Engineer: The target is aspartate 1-decarboxylase 2 from Phyllobacteriaceae. The site is mostly strands, with neighboring loops and a little helix, and the binder is a helical minibinder of 68 residues.

Target sequence: MRKIVAGKLHGIHVTEANLDYHGSITLDPDHCEEAGILPMEFVEIWNKNSGARISTYVILGERGSRCCILNGAAARTCQPGDQIIVCNSIYLDEAHITSLKPRIVTFDQDNNILDRLSYSVDLDPDGRYCFSILDEADEALAIPALVSGA

Starting binder: GGRQTREEIIREIFEEVLEYMIRESANPEPRRLAREALAELRSGKLTSEESKAIMREWRRRVREVIAQ

The predicted pose of the binder on its target:
């Protein structure tokens, strides 16, 4: 089992910093679903403005709010308007790394989604890893749908 | 103030991928192709779609090389 990046909210803007209680980050469920981030999951947070790195867990805010709220001690490292990176991880058997496409979501100043990307790992003929990145056009071409009638 | 544009954000992400390949790939051809793509990304002010097209072409060329 290896710890692998699974999802990334890249450049999401802090909407509130709340010093009251329990260190956590409150996120919009729509954004979490786009990146594959689960409630109660621990995430790494990197503040692009201050350079601070913290780890805390996710709680869900109001769907559609586009919220990104740092709570508790985490709020001391961030201010409203800061751009942060929120990254979750999964434990994965290395045999499955070429099937994992970690998702990356980017944001405008109002936390509307701009781009959806994914990392991709492939094997070369010598069995070595090649790292690349896909956009939505790549995803549309990668797998013709086999439609199950279920 | 200090706000990244859509174009700057996507270029930052793409450059990180290419820089990783330049540093870490043991295979010289994917590494050389990454240097070429990085130079193209840096050649001027690109739209996000132009940057994506460079990355798609780079990925296509890498896959062609590794399929041999």
């Amino acid at each position: 089992m290896r710890k692998i990046v699974a999802g990334k909210l890249h450049g999401i803007h802090v909407t509130e910093a709340n010093l009251d209680y329990h260190g956590s980050i409150t996120l919009d469920p729509d954004h979490c679903e786009e990146a594959g981030i689960l409630p109660m999951e621990f995430v790494e947070i990197w503040n692009k403005n201050s350079g601070a790195r913290i780890s805390t867990y996710v709680i869900l805010g109001e769907r559609g709010s586009r919220c990104c709220i740092l709570n508790g001690a985490a709020a001391r490292t961030c201010q409203p308007g800061d751009q942060i990176i929120v990254c979750n991880s999964i434990y994965l058997d290395e045999a499955h790394i070429t099937s994992l496409k970690p998702r990356i979501v980017t944001f405008d100043q109002d936390n509307n989604i701009l781009d959806r990307l994914s990392y991709s790992v492939d094997l070369d003929p010598d069995g070595r890893y090649c790292f690349s990145i896909l956009d939505e056009a790549d995803e549309a071409l990668a797998i013709p749908a086999l439609v199950s009638g279920a | 103030g200090g706000r990244q544009t859509r174009e700057e954000i996507i270029r930052e992400i793409f450059e990180e991928v290419l820089e990783y390949m330049i540093r870490e790939s043991a295979n010289p051809e994917p590494r050389r192709l990454a240097r070429e793509a990085l130079a193209e990304l840096r050649s001027g002010k690109l739209t996000s779609e132009e940057s994506k097209a460079i990355m798609r072409e780079w990925r296509r060329r890498v896959r062609e090389v590794i399929a041999q």

Analyst: Every structure and binding effect discussed here is computed, not measured. The binder's first helix lies along the target's strands, including Leu117, Tyr119 and Phe131, while its third helix meets Ser132 and several aspartates there.

Engineer: Each round makes substitutions in the working design, the best binder so far, and is compared with it. What does F14L/V17F do?

Analyst: Predicted affinity falls. In the first helix, Phe14 rests on target Leu117 and Ile133, and Val17 on target Tyr119 and Phe131 through Ile133. Shrinking one side chain while enlarging the other may spoil that fit, but the variant has no reliable placement to show it.

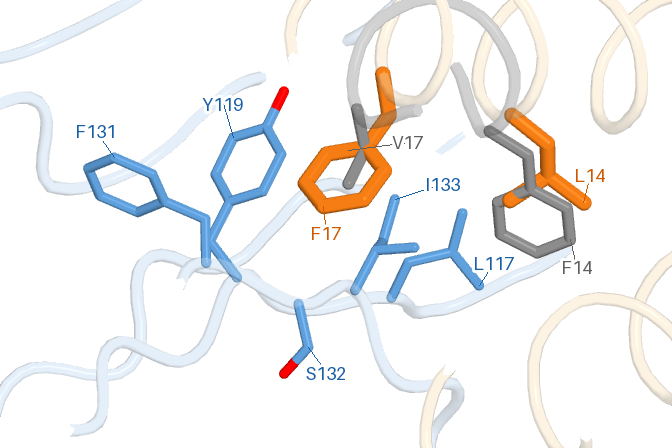
F14L/V17F near target Leu117, Tyr119, Phe131 and Ile133, with old side chains gray, new ones orange and target residues blue. Throughout, dashed lines are the polar contacts of just the one model drawn; the description keeps to bonds found in a majority of the models.

Engineer: What about R6Y, earlier in that helix?

Analyst: It lowers predicted affinity. Arg6 lies against target Leu114 and forms a salt bridge with Asp115. Tyrosine touches both, but offers the aspartate only a neutral hydrogen bond. Binder Ile9, Ile10 and Ile13 also lose some packing, and a new bridge from binder Arg56 to target Asp138 apparently fails to compensate.

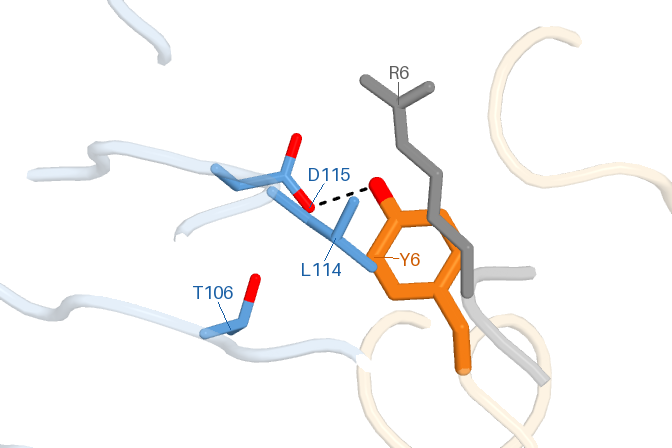
R6Y beside target Thr106, Leu114 and Asp115.

Engineer: And R6I/I13F?

Analyst: Predicted affinity drops, and the bound arrangement is uncertain. Isoleucine cannot replace Arg6's bridge to target Asp115, and phenylalanine may crowd the spot where Ile13 meets target His10, Ile104 and Leu117. Either could be responsible.

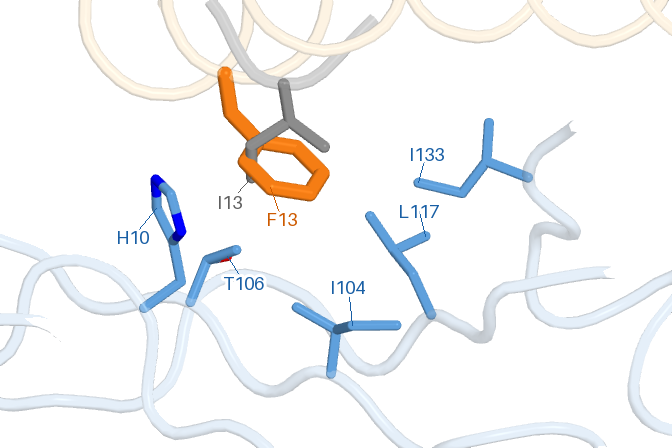
I13F among target His10, Ile104 and Leu117.

Engineer: How does I66H/Q68Y fare, at the binder's C-terminal end?

Analyst: Predicted affinity falls sharply. Ile66, in the third helix, leans on target Asp124, while Gln68 in the tail only grazes target Pro125. The two rings may be hard to accommodate, though without a trustworthy pose that is a guess.

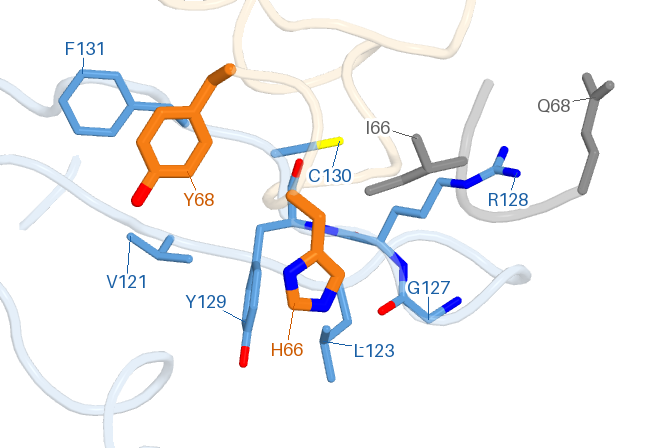
I66H/Q68Y overlaid on the earlier design's pose, near target Leu123, Arg128 and Cys130.

Engineer: What happens with R3H, in the opening loop?

Analyst: Predicted affinity is essentially unchanged. Histidine stays against target Gln109 but loses arginine's hydrogen bond to it. Binder Arg6 gains a hydrogen bond to the backbone of target Leu114, while binder Ile13 leaves target Ile104. These shifts may offset each other, and the start remains the working design.

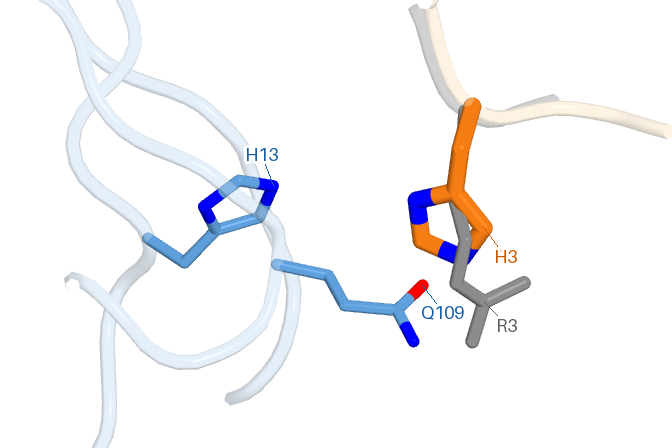
R3H with target His13 and Gln109.

Engineer: And I10L/Y20L, both in the first helix?

Analyst: Predicted affinity rises, so this becomes the working design. The leucines keep their predecessors' partners: target Asp115 and Leu117 for Leu10, and target Phe131 for Leu20. Binder Ile13 loses its contact with target Ile104, so the contacts don't explain the gain. Leucine may fit these surfaces more comfortably, but neither substitution can be credited alone.

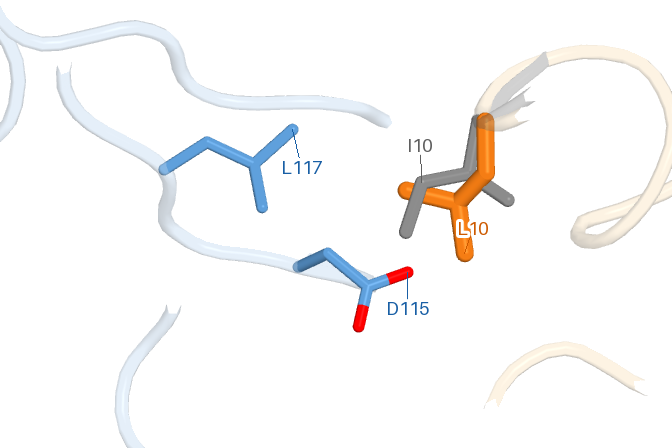
I10L beside target Asp115 and Leu117.

Engineer: What does K52L do in the third helix?

Analyst: It brings a steep fall in predicted affinity, with no dependable bound structure. Lys52 forms a salt bridge with target Asp115 and touches Asp135. Leucine removes a positive charge from between two acidic side chains, which probably accounts for the loss.

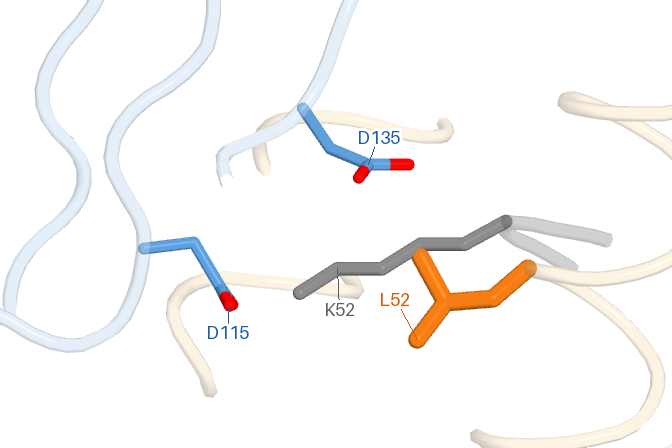
K52L overlaid on the earlier design's pose, with target Asp115 and Asp135.

Engineer: How about R6V/W58S?

Analyst: Predicted affinity is far lower, and the binder's placement is unclear. Valine cannot make Arg6's bridge to target Asp115. In the third helix, serine removes the broad ring that Trp58 lays on target Ser132. Both losses could matter.

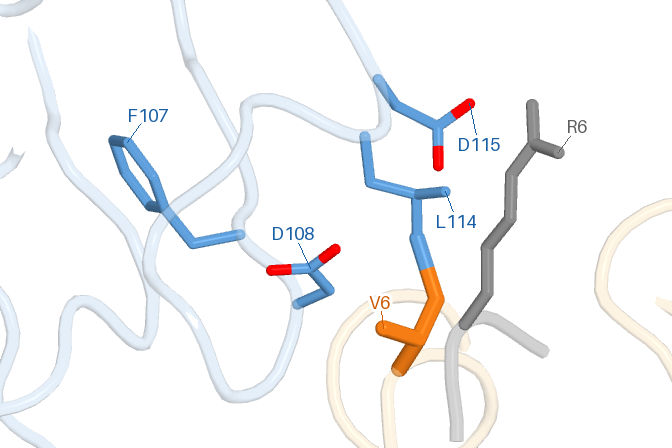
R6V near target Phe107, Leu114 and Asp115.

Engineer: What comes of F14Y/R63L?

Analyst: Predicted affinity goes up, and both are carried forward. Tyr14 keeps phenylalanine's contact with target Ile133 but not Leu117. In the third helix, Leu63 rests against target Asp122, where arginine had a salt bridge. Binder Asn27, in a loop, gains a hydrogen bond to target Asp124. That bond may help, but the direct contacts don't explain the rise, and the two substitutions' shares are unknown.

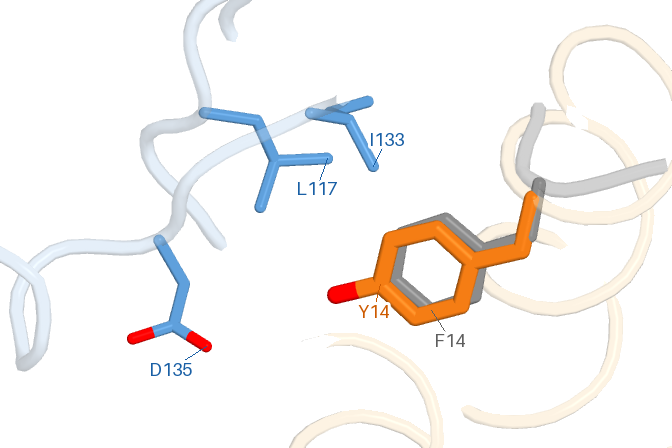
F14Y with target Leu117, Ile133 and Asp135.

Engineer: And R59E/I66Q, both in the third helix?

Analyst: There is a large fall in predicted affinity. Arg59 hydrogen-bonds to target Ser120 and Ser132 and lies against Leu134, while Ile66 now touches target Asp124 and Cys130. No convincing pose emerges, but glutamate would put negative charge near target Asp122, and glutamine would make a hydrophobic contact polar.

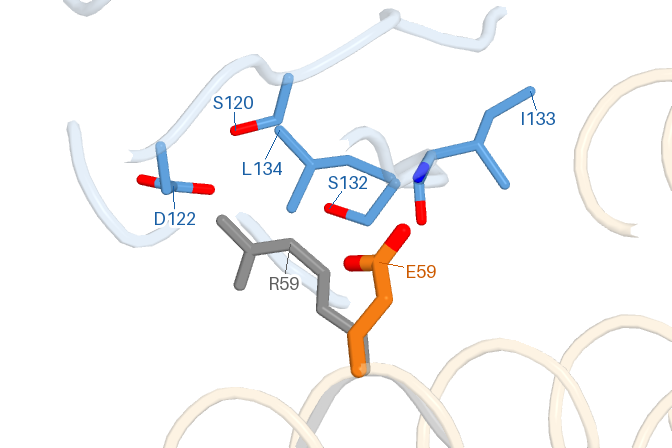
R59E overlaid on the earlier design's pose, near target Ser120, Asp122 and Ser132.

Engineer: What does V17F/I66E give?

Analyst: Predicted affinity falls heavily. Phe17 keeps valine's contacts with target Ser132 and Ile133 but exchanges Tyr119 for Phe131. Binder Leu20 and Met21 lose target Phe131 and Cys130 respectively, suggesting that the ring displaces its neighbors, and binder Gln4 loses its hydrogen bond to target Lys48. Glu66 leaves target Asp124 and Cys130 without finding a lasting partner, perhaps repelled by the aspartate.

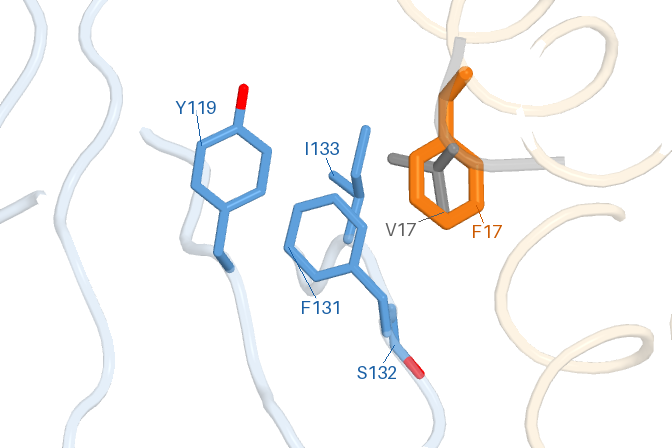
V17F among target Tyr119, Phe131, Ser132 and Ile133.

Engineer: What about R59H on its own?

Analyst: Predicted affinity declines. Histidine keeps the hydrogen bond to target Ser132 and the packing there and on Leu134, but loses the bond to Ser120, plausibly because it is shorter than arginine. Binder Arg3 also loses its packing against target Gln109.

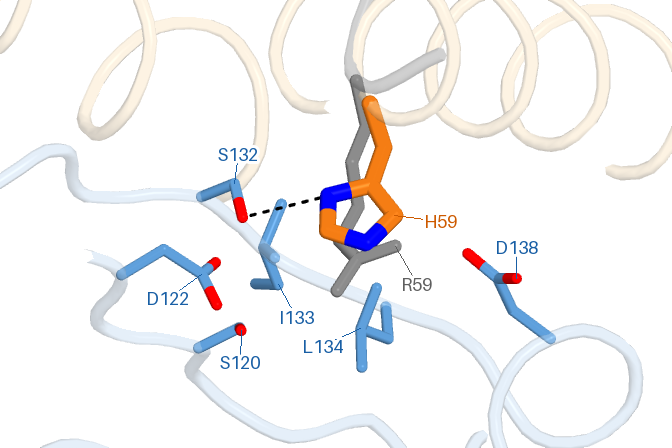
R59H beside target Ser120, Ser132 and Leu134.

Engineer: How does Q4M/I66L compare?

Analyst: It comes out lower in predicted affinity. In the opening loop, Gln4's hydrogen bond to target Lys48 gives way to one from Met4's backbone to target Gln83. Leu66 touches target Asp124 and Cys130, as isoleucine does. Binder Tyr14 gains target Leu117, and binder Glu16 bridges to target Lys8. The lost Lys48 bond or leucine's different shape may outweigh these gains, but the contacts don't settle it.

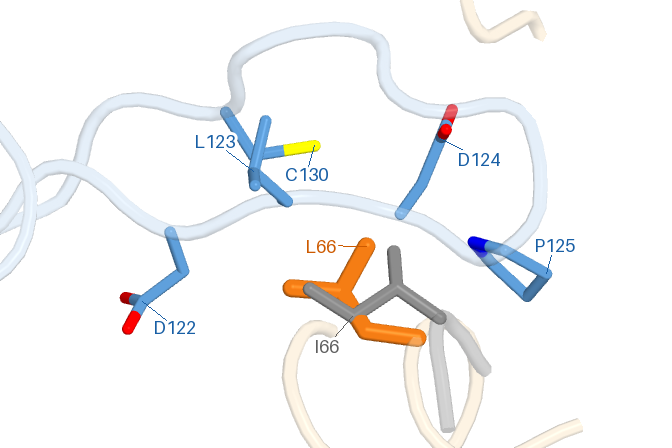
I66L near target Asp124, Pro125 and Cys130.

Engineer: And R3S/K52E?

Analyst: Predicted affinity drops steeply, leaving no credible pose. Serine may be too short to reach Arg3's partner, target Gln109. Glutamate replaces Lys52's attraction to target Asp115 with likely repulsion from both it and Asp135. That agrees with K52L, although this round doesn't isolate it.

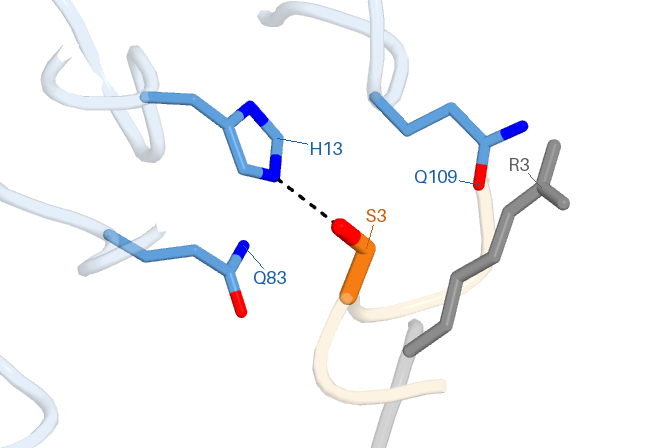
R3S with target His13, Gln83 and Gln109.

Engineer: What is the effect of R6I/E12Q?

Analyst: Predicted affinity falls a long way, and the complex cannot be modelled with confidence. The first helix loses the charges behind two salt bridges, Arg6 to target Asp115 and Glu12 to target Lys48, which may help hold it in place.

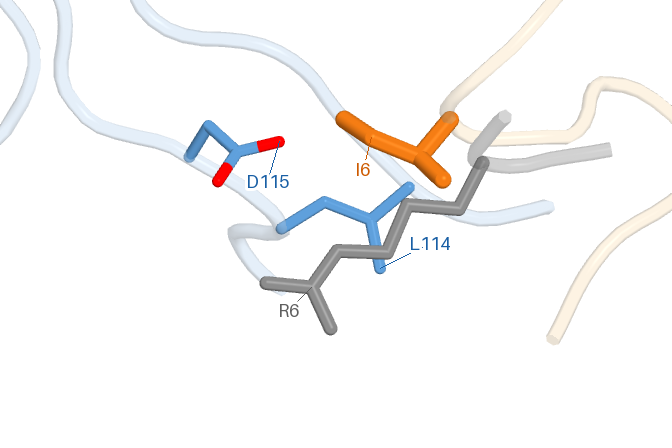
R6I beside target Leu114 and Asp115.

Engineer: What does W58Y do?

Analyst: It raises predicted affinity and joins the working design. Tyrosine rests on target Ser132, as tryptophan does, and adds a hydrogen bond to the backbone of target Phe131. A smaller ring tipped with a hydroxyl seems to suit this strand and may let the binder settle closer: binder Ile13, Asn27 and Pro30 gain packing on target Ile104, Arg128 and Cys130 respectively.

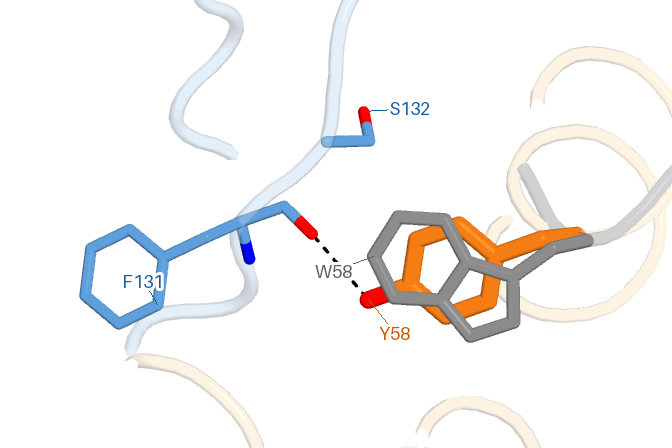
W58Y with target Phe131 and Ser132.

Engineer: Which design is best overall?

Analyst: The one carrying I10L/F14Y/Y20L/W58Y/R63L. Its predicted affinity is far above the start's, and its interface is modelled with confidence.

Final binder: GGRQTREEILREIYEEVLELMIRESANPEPRRLAREALAELRSGKLTSEESKAIMREYRRRVLEVIAQ

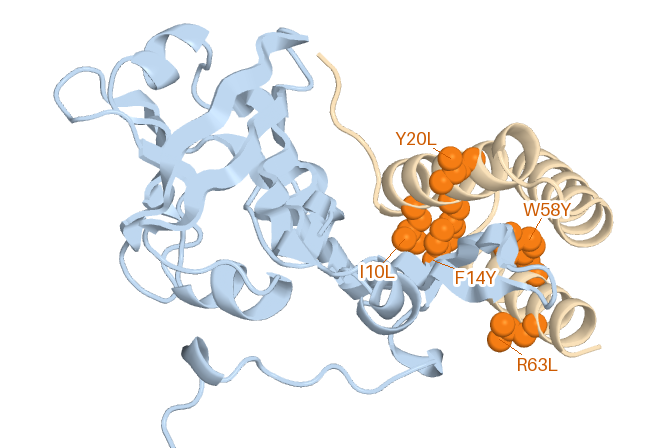
The whole final complex, with the target pale blue, the binder pale orange and side chains that differ from the start as orange spheres.

Engineer: So what does this target want from a binder?

Analyst: The predictions favor positive side chains at binder positions 6 and 52, both paired with target Asp115, and a long arginine at 59 reaching target Ser120, Ser132 and, in the final design, Asp122. At binder position 58 they favor tyrosine, which both packs and bonds to the target's backbone. Single substitutions support each of these choices.

Along the strands, they favor a largely hydrophobic binder face of Leu10, Ile13, Tyr14, Val17 and Leu20, with Leu63 and Ile66 on the third helix, and polar Gln4 and Glu12 facing target Lys48. That evidence comes from paired substitutions, so it is less certain for any one position.

The predictions argue against removing the binder's charge at 6, 52 or 59 and, more tentatively, against phenylalanine at 13 or 17 and polar residues at 66. Salt bridges are not all equally valuable: every variant that removes one to target Asp115 loses predicted affinity, whereas binder Arg63's bridge is given up in a pair that gains it.